# Shaping a nanobody against a DUF2141 protein

The target was a DUF2141 domain-containing protein from a Saprospiraceae bacterium: MKHLLTTIAIFISLVSFAQTNSLTVTVTNFKNNQGKVMVGIYNGANTFMKKTIYSKVGDIKANTAKVVFENIPDGEFAISLYHDENNNGKLDTGWFGIPKEGYGCSNDAKGNMGPPKYEDAKFQLTDNKSMVIKLN

The starting binder was a nanobody (VHH): QVQLQESGGGLVQAGGSLRLSCAASGTIDSDINDGWYRQAPGKQREWVAGIYFSGDTTYADFVKGRFTISRDNAKNTVFLQMNSLKPEDTAVYYCNRYNPFNIGSPSPWGKGTQVTVSS

Folding the sequences together gives this model.
Amino acid sequence: MKHLLTTIAIFISLVSFAQTNSLTVTVTNFKNNQGKVMVGIYNGANTFMKKTIYSKVGDIKANTAKVVFENIPDGEFAISLYHDENNNGKLDTGWFGIPKEGYGCSNDAKGNMGPPKYEDAKFQLTDNKSMVIKLN
Amino acid sequence: QVQLQESGGGLVQAGGSLRLSCAASGTIDSDINDGWYRQAPGKQREWVAGIYFSGDTTYADFVKGRFTISRDNAKNTVFLQMNSLKPEDTAVYYCNRYNPFNIGSPSPWGKGTQVTVSS
Repeated sequence: MKHLLTTIAIFISLVSFAQTNSLTVTVTNFKNNQGKVMVGIYNGANTFMKKTIYSKVGDIKANTAKVVFENIPDGEFAISLYHDENNNGKLDTGWFGIPKEGYGCSNDAKGNMGPPKYEDAKFQLTDNKSMVIKLN
Repeated sequence: QVQLQESGGGLVQAGGSLRLSCAASGTIDSDINDGWYRQAPGKQREWVAGIYFSGDTTYADFVKGRFTISRDNAKNTVFLQMNSLKPEDTAVYYCNRYNPFNIGSPSPWGKGTQVTVSS
């Protein structure tokens, strides 16, 4: 009788599944269906609107886009997104750096004489989440 | 930080083909969008084609079906295959590379490459 085979079977039973979240972002109020929406997820004030932790390109249909991020760990995040109508890639900004193109953030965060702040856009992700972000 | 070098332009007859290249040096963060633009004498620079960080491509109406944008990430190079060229395509062609999620980062232009299409 070989005790080694019993020991190996016990170690295999310790595998567990890590839980992660899905984040569904529905974007509304597109002025047209041309181009794409650029959706960025950030995890800190120092990186907000500089370096994403997750990002996707969204397709626009019927003035709406839906983007799903899978396998997101629990944490604090913020979303910034914009309509790239003609693939020139840059936000056109108006007075005080406010974007001219369709633009939106989580929590409907808006800038006050400048771009929105992370502290206004941040949210906690601890379960699967759906949100709607309306372009300005 | 990012420097771009366009090449592959030249003189071709109408109906001919050219393949433009854009070699990028330096690095920026992930999520890179690339595009081709052109400027004819006395006209504004206009967008021609784009490729998103997702790999999706898009084209201006006037070049659809004749031009194809592509990217070789290993060579850090973007291409524009131009077929069925017309005299109206005569212009200096520029590439531009940018990070769509770094708001306000600079995205300088290269020197461009001349494309001349004779009738």

The site comprised target strands carrying K36, M38, S55 and V57, and target loops around M49–T52 and N86–L91. Numbering is sequential along each chain and follows no antibody scheme. All structures were modeled, and all binding outcomes were predicted from them rather than measured. Each design was built from, and compared with, the best so far, called the reference.

## CDR2 and the target strands

Design 1 combined D34R, G50M and Y52I. Of the original residues, only Y52 in CDR2 made steady contact, resting on target K36, M38 and D84. Predicted affinity was far lower. I52 reached only target V57, M50 met target N88 and G89, and binder D56 lost its salt bridge to target K36. Isoleucine probably could not cover the same surface as the ring.

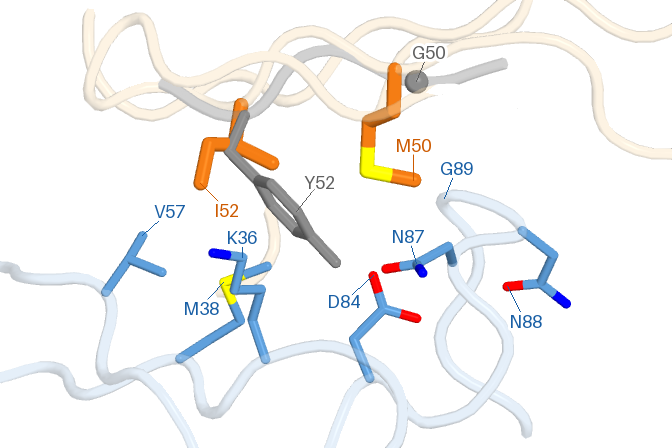
Y52I and G50M near target K36, M38, V57 and N88, with old side chains gray, new ones orange and target residues blue. Only one of the repeated predictions is pictured each time, with dashes for its possible hydrogen bonds; the text goes by what most predictions agree on, which may be fewer bonds.

Design 2 made Y52S, D56I and P100S, replacing that ring, the salt-bridging aspartate and a CDR3 proline that lay against target M38 and Y82. These mutations were expected to hurt greatly. No reliable binding arrangement emerged, perhaps because both rings covering target M38 were gone.

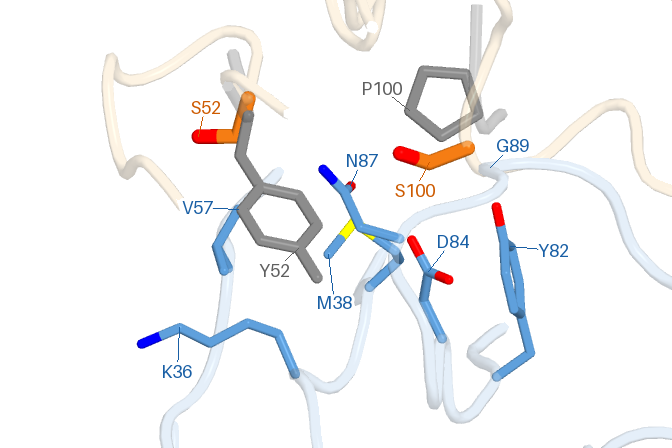
Y52S and P100S, overlaid on the reference pose, near target M38, Y82 and D84.

Design 3 joined G50N and P100L with F53I, whose phenylalanine had covered target S55, K56 and V57. The set was predicted to be strongly deleterious. The binder shifted, I53 only grazed target S55, and L100 made a backbone hydrogen bond to target Y82. Thinner packing on the strands was a plausible cause.

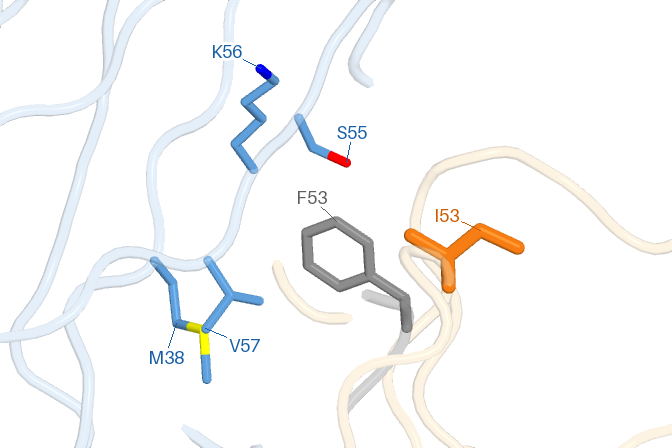
F53I beside target S55, K56 and V57.

Design 4 carried Y52K, T58P and S107G. Binder T58 had rested on target N87, while S107 had brushed target K90. Predicted affinity was lower. K52 formed a salt bridge with target D84 and hydrogen bonds with target N87, but the binder moved and its F53 left target S55 and K56. The new polar contacts apparently did not repay the lost packing.

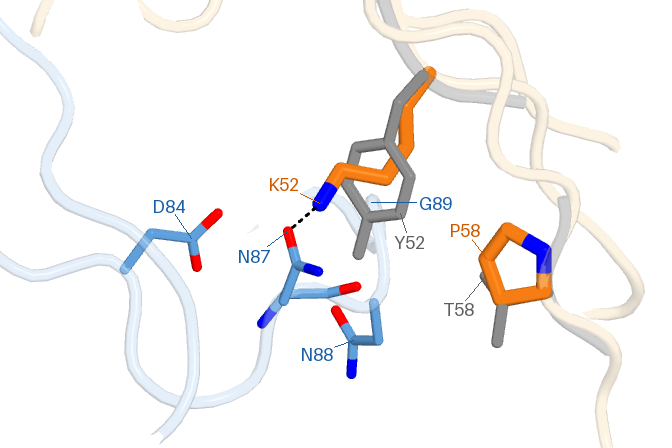
Y52K and T58P near target D84, N87 and N88, with the old binder overlaid on the new pose.

Design 5 introduced S54T, T58V and N96L, where the old residues had touched target V57, N87 and, faintly, K90, respectively. The combination was expected to hurt. T54 kept its contact, whereas V58 and L96 merely skimmed target N87 and N88. These small differences did not clearly explain the result.

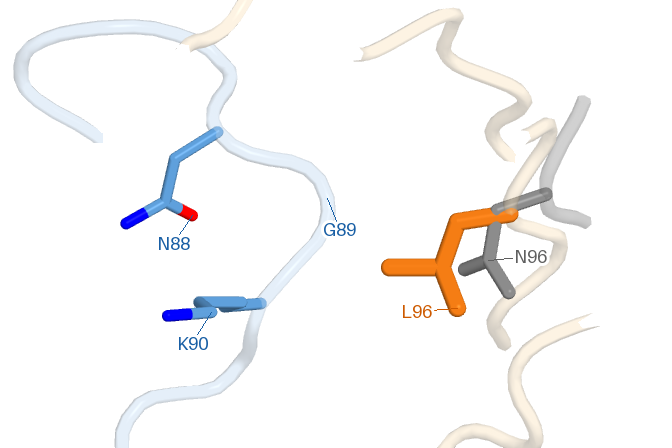
N96L near target N88, G89 and K90.

## CDR3 at the center of the site

Design 6 tried D31W, S54T and F101Y. Binder D31 had hydrogen-bonded to target T52 and S55, and F101 had nestled among target M38, V39, G40, T52 and S55. Predicted affinity was much lower, and the binder could not be placed with confidence. The larger side chains may have crowded this region.

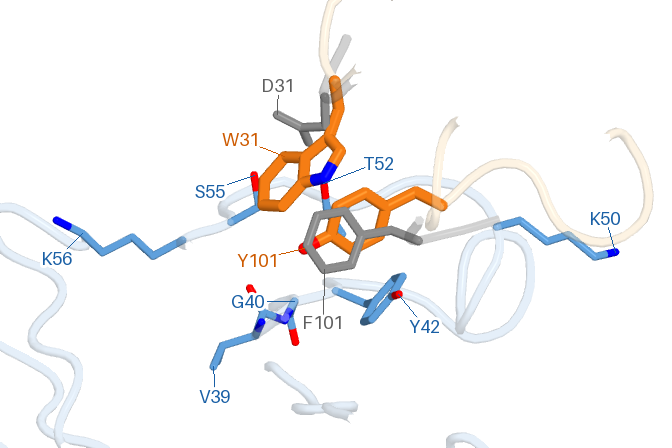
F101Y and D31W, overlaid on the reference pose, near target G40, T52 and S55.

Design 7 paired F101Y with I51N and Y52Q, changing a residue without steady target contact and the ring over target M38. It was predicted to be severely deleterious and gave no dependable pose. Burying a tyrosine hydroxyl at position 101 may have been costly, although losing Y52 could also have been responsible.

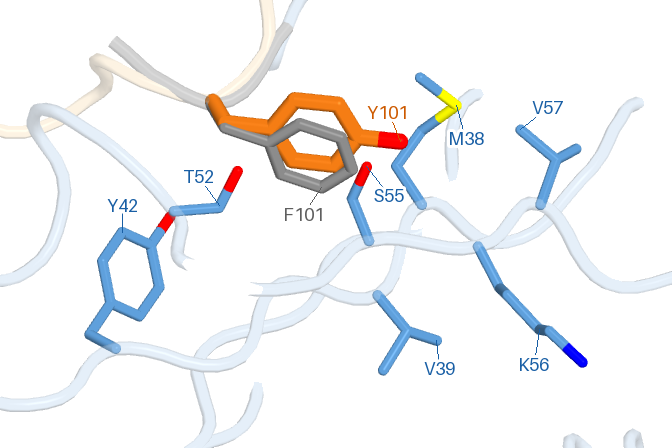
F101Y among target M38, V39, Y42 and T52.

## CDR1, CDR3 and the target loops

Design 8 made N33Y, S54D and Y98A. Binder N33 had scarcely reached target M38, S54 had touched target V57, and Y98 had hydrogen-bonded to the backbone of target G89. The mutations were expected to help, and all three entered the reference. Y33 lay along target N87–G89 and bonded to the N87 backbone, A98 fitted against target G89 and K90, and D54 made no steady contact. A ring at position 33 with a small residue at 98 probably suited this loop better.

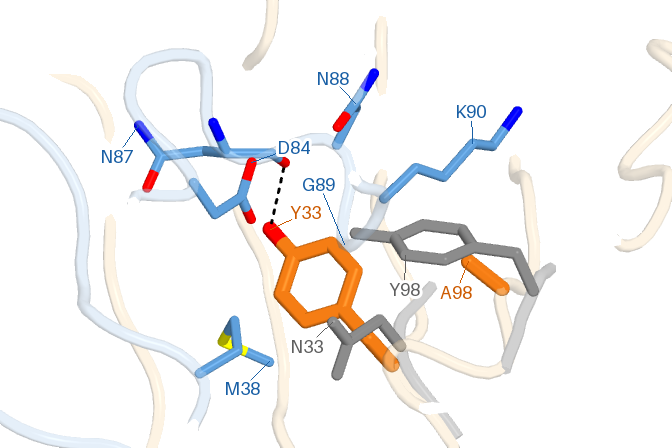
Y98A and N33Y beside target N87, N88, G89 and K90.

Design 9 applied D31N, F53P and N102D to residues contacting target T52 and S55, S55–V57, and K50, respectively. It was predicted to be neutral and was not retained. N31 and D102 preserved their predecessors' contacts, while P53 only brushed target V57. New hydrogen bonds from binder W47 and Y52 may have offset the reduced packing.

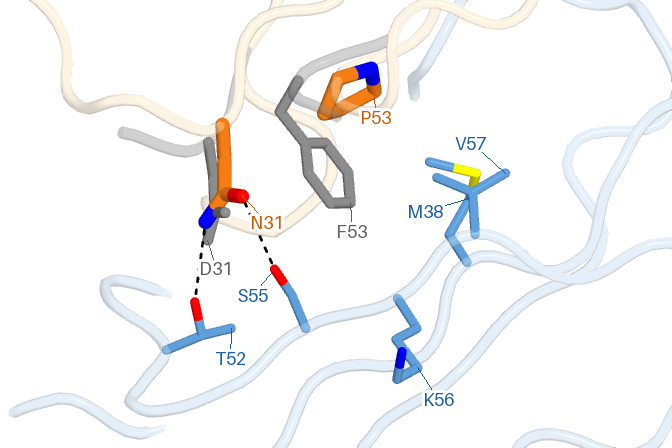
F53P and D31N near target T52, S55 and V57.

Design 10 combined Y33N, A98S and N102D, replacing two residues that lined target N87–K90. Predicted affinity was far lower. N33 and S98 both hydrogen-bonded to the backbone of target G89, but position 33 lost target N87 and N88, and binder P100 left target M38. Small polar groups seemed a poor substitute for the broad tyrosine face.

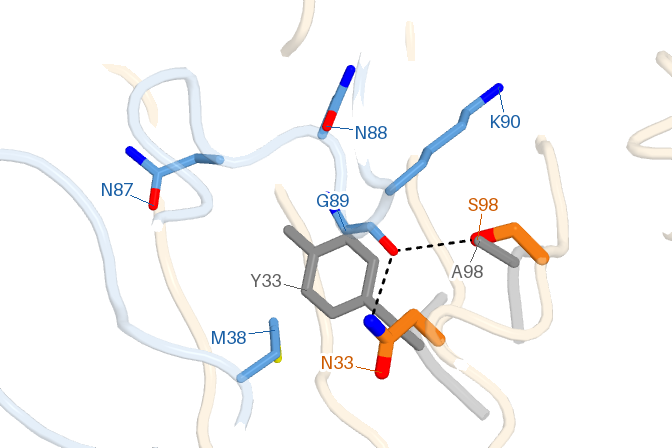
Y33N and A98S beside target N87, G89 and K90.

Design 11 introduced D31Y, N96W and S107D. Binder D31 had bonded to target T52 and S55, N96 had lacked a steady partner, and S107 had touched target K90. These changes were expected to hurt badly. In a shifted pose, W96 reached target G89 and K90, but Y31 and D107 held no lasting contacts. The added bulk may have displaced the binder.

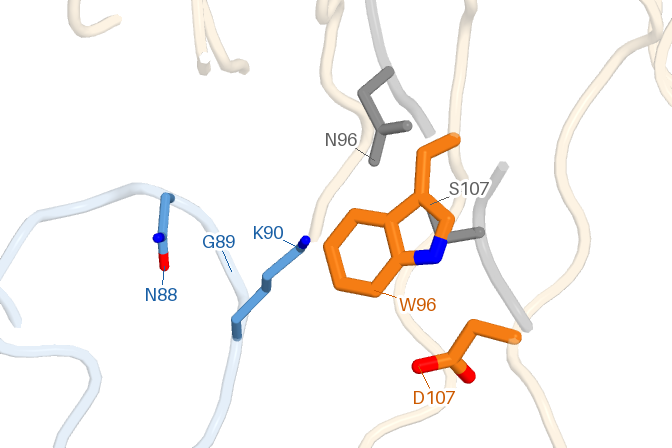
N96W and S107D near target N88, G89 and K90.

Design 12 carried D31N, N99H and P100L. Binder N99 had grazed target K50 and G89, while P100 had covered target M38 and bonded through its backbone to target Y82. Predicted affinity was much lower, with no trustworthy pose. Since D31N had been tolerated earlier, disturbance of CDR3 was the likelier cause.

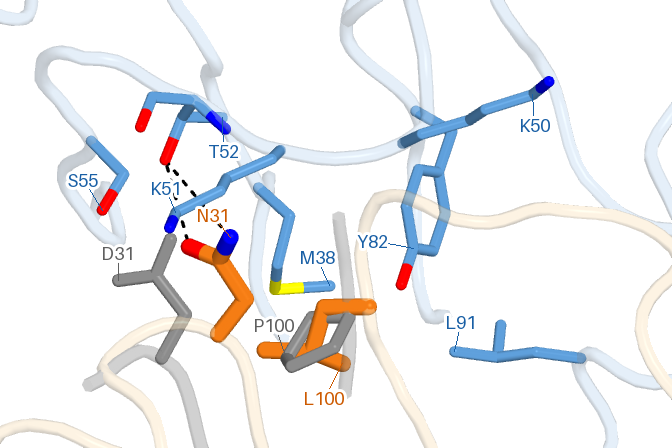
P100L and D31N near target M38, T52, S55 and Y82.

## The surface around target K36 and M38

Design 13 made F53N, D56I and P100D, replacing two rings on the target strands and an aspartate that now only skimmed target K36. The outcome was predicted to be strongly deleterious, and the binder's placement was uncertain. Polar replacements for the rings probably matched the nonpolar target M38 and V57 poorly.

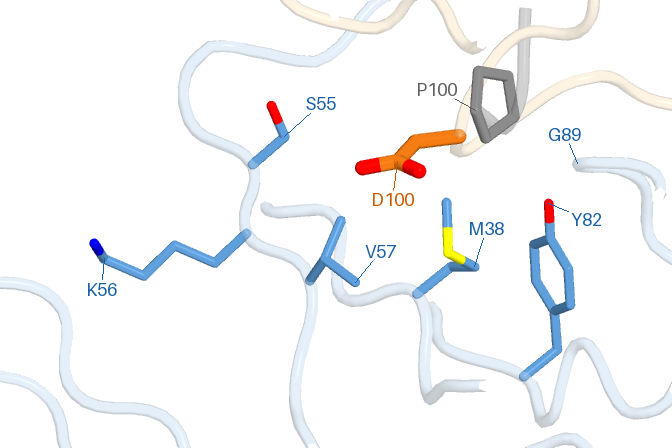
P100D, overlaid on the reference pose, near target M38, Y82 and G89.

Design 14 combined D31N, D56S and T58D. Binder D31 still bonded to target T52 and S55, D56 lay near target K36, and T58 no longer made steady contact. Predicted affinity was higher, and this design became the reference. N31 kept the hydrogen bonds, S56 brushed target V57, and D58 met target K36. Position 58 may have presented an acid to that lysine more effectively, though no mutation was tested alone.

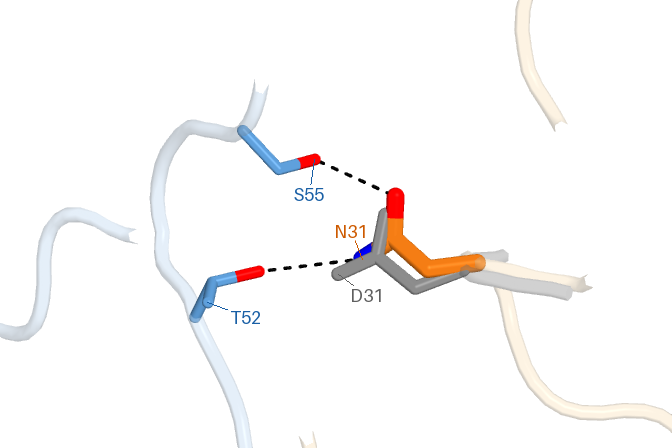
D31N beside target T52 and S55.

Design 15 tried Y52I, F101L and N102D. Binder Y52 had covered target K36, M38 and V57, F101 had occupied the center around target G40, and N102 had touched target K50. The set was expected to hurt greatly, and no convincing complex emerged. Smaller aliphatic side chains presumably could not replace the aromatic rings.

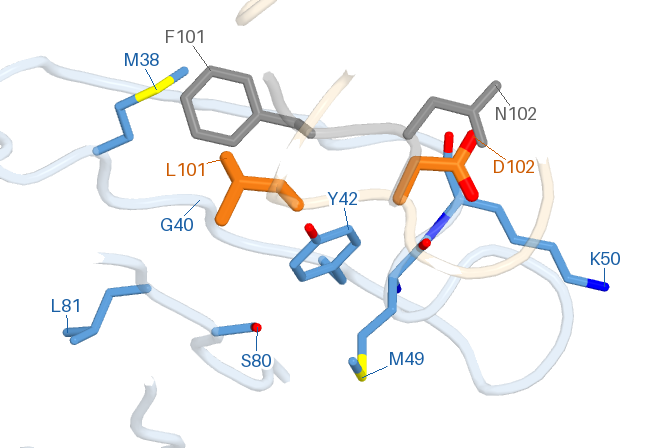
F101L and N102D near target M38, G40, Y42 and K50.

Design 16 introduced Y33F, P100S and S107G, at residues that had lain against target N87–G89, M38 and G89, and K90, respectively. Predicted affinity was far lower. F33 retained its packing but lacked the hydrogen bond to target N87, S100 bonded to target G89 but left M38, and G107 lost target K90. Any of these losses could have contributed.

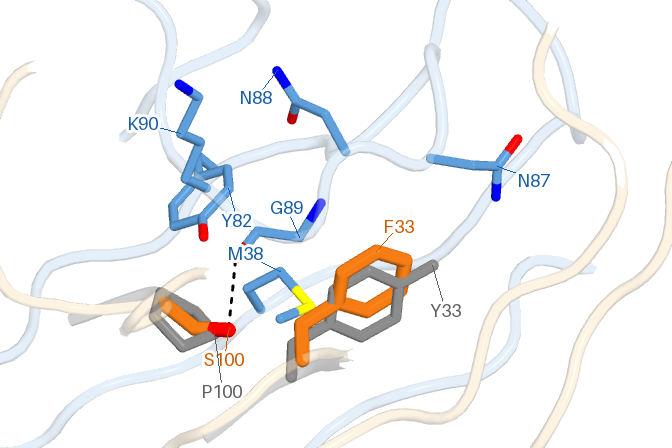
P100S and Y33F near target M38, Y82, N87 and G89.

Design 17 made F53W, N99Y and N102D. Binder F53 had spanned target S55–V57, N99 had grazed target G89, and N102 had touched target K50. The combination was predicted to be beneficial and was kept. W53 reached target M38, stayed against S55 and K56, and hydrogen-bonded to S55. Y99 and D102 contacted the same residues as before. The larger indole ring and an acid near target K50 may both have helped, but their effects were not separated.

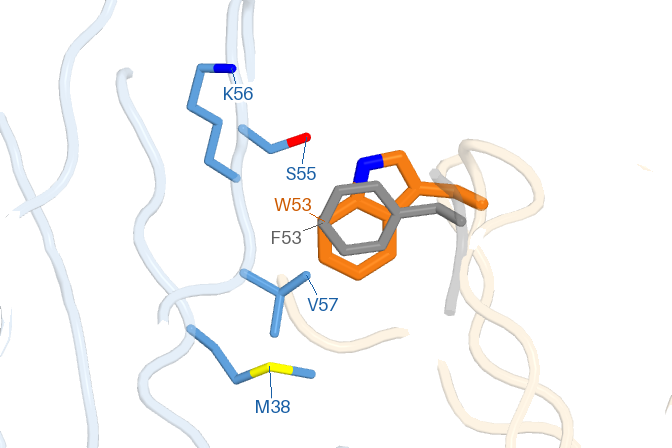
F53W beside target M38, S55, K56 and V57.

## The whole interface

Design 17 was the best overall, with predicted affinity far higher than at the start. It carried D31N, N33Y, F53W, S54D, D56S, T58D, Y98A, N99Y and N102D: QVQLQESGGGLVQAGGSLRLSCAASGTIDSNIYDGWYRQAPGKQREWVAGIYWDGSTDYADFVKGRFTISRDNAKNTVFLQMNSLKPEDTAVYYCNRAYPFDIGSPSPWGKGTQVTVSS

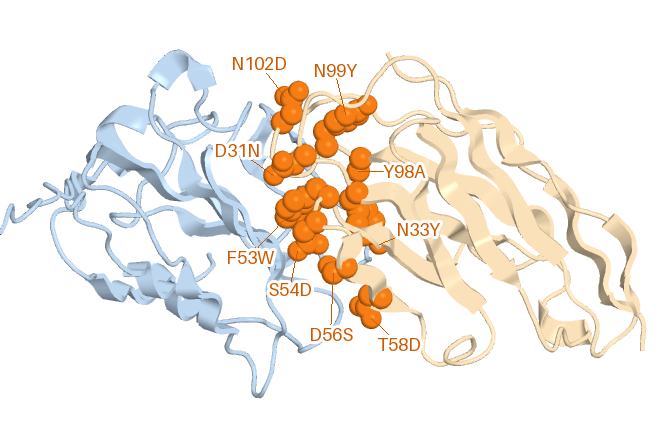
The final complex, with the target pale blue, the binder pale orange and side chains that differ from the start as orange spheres.

The predictions favored a cluster of binder rings around target M38: tyrosine at 52, tryptophan at 53, proline at 100 and phenylalanine at 101. Backbone hydrogen bonds from binder residues 100, 101 and 103 tied CDR3 to target Y82, Y42, K50 and M49. Along the target's N87–K90 loop, the preferred pairing was tyrosine at 33 with a small alanine at 98. At the edges, the predictions favored a compact hydrogen-bonding residue at 31 and an aspartate at 58, which ultimately formed a salt bridge with target K36.

Because mutations came in groups, these preferences remained inferences. Even so, every design that replaced binder Y52, P100 or F101, removed Y33, or put a bulky aromatic at 31 was predicted to bind less well, making those the clearest changes to avoid.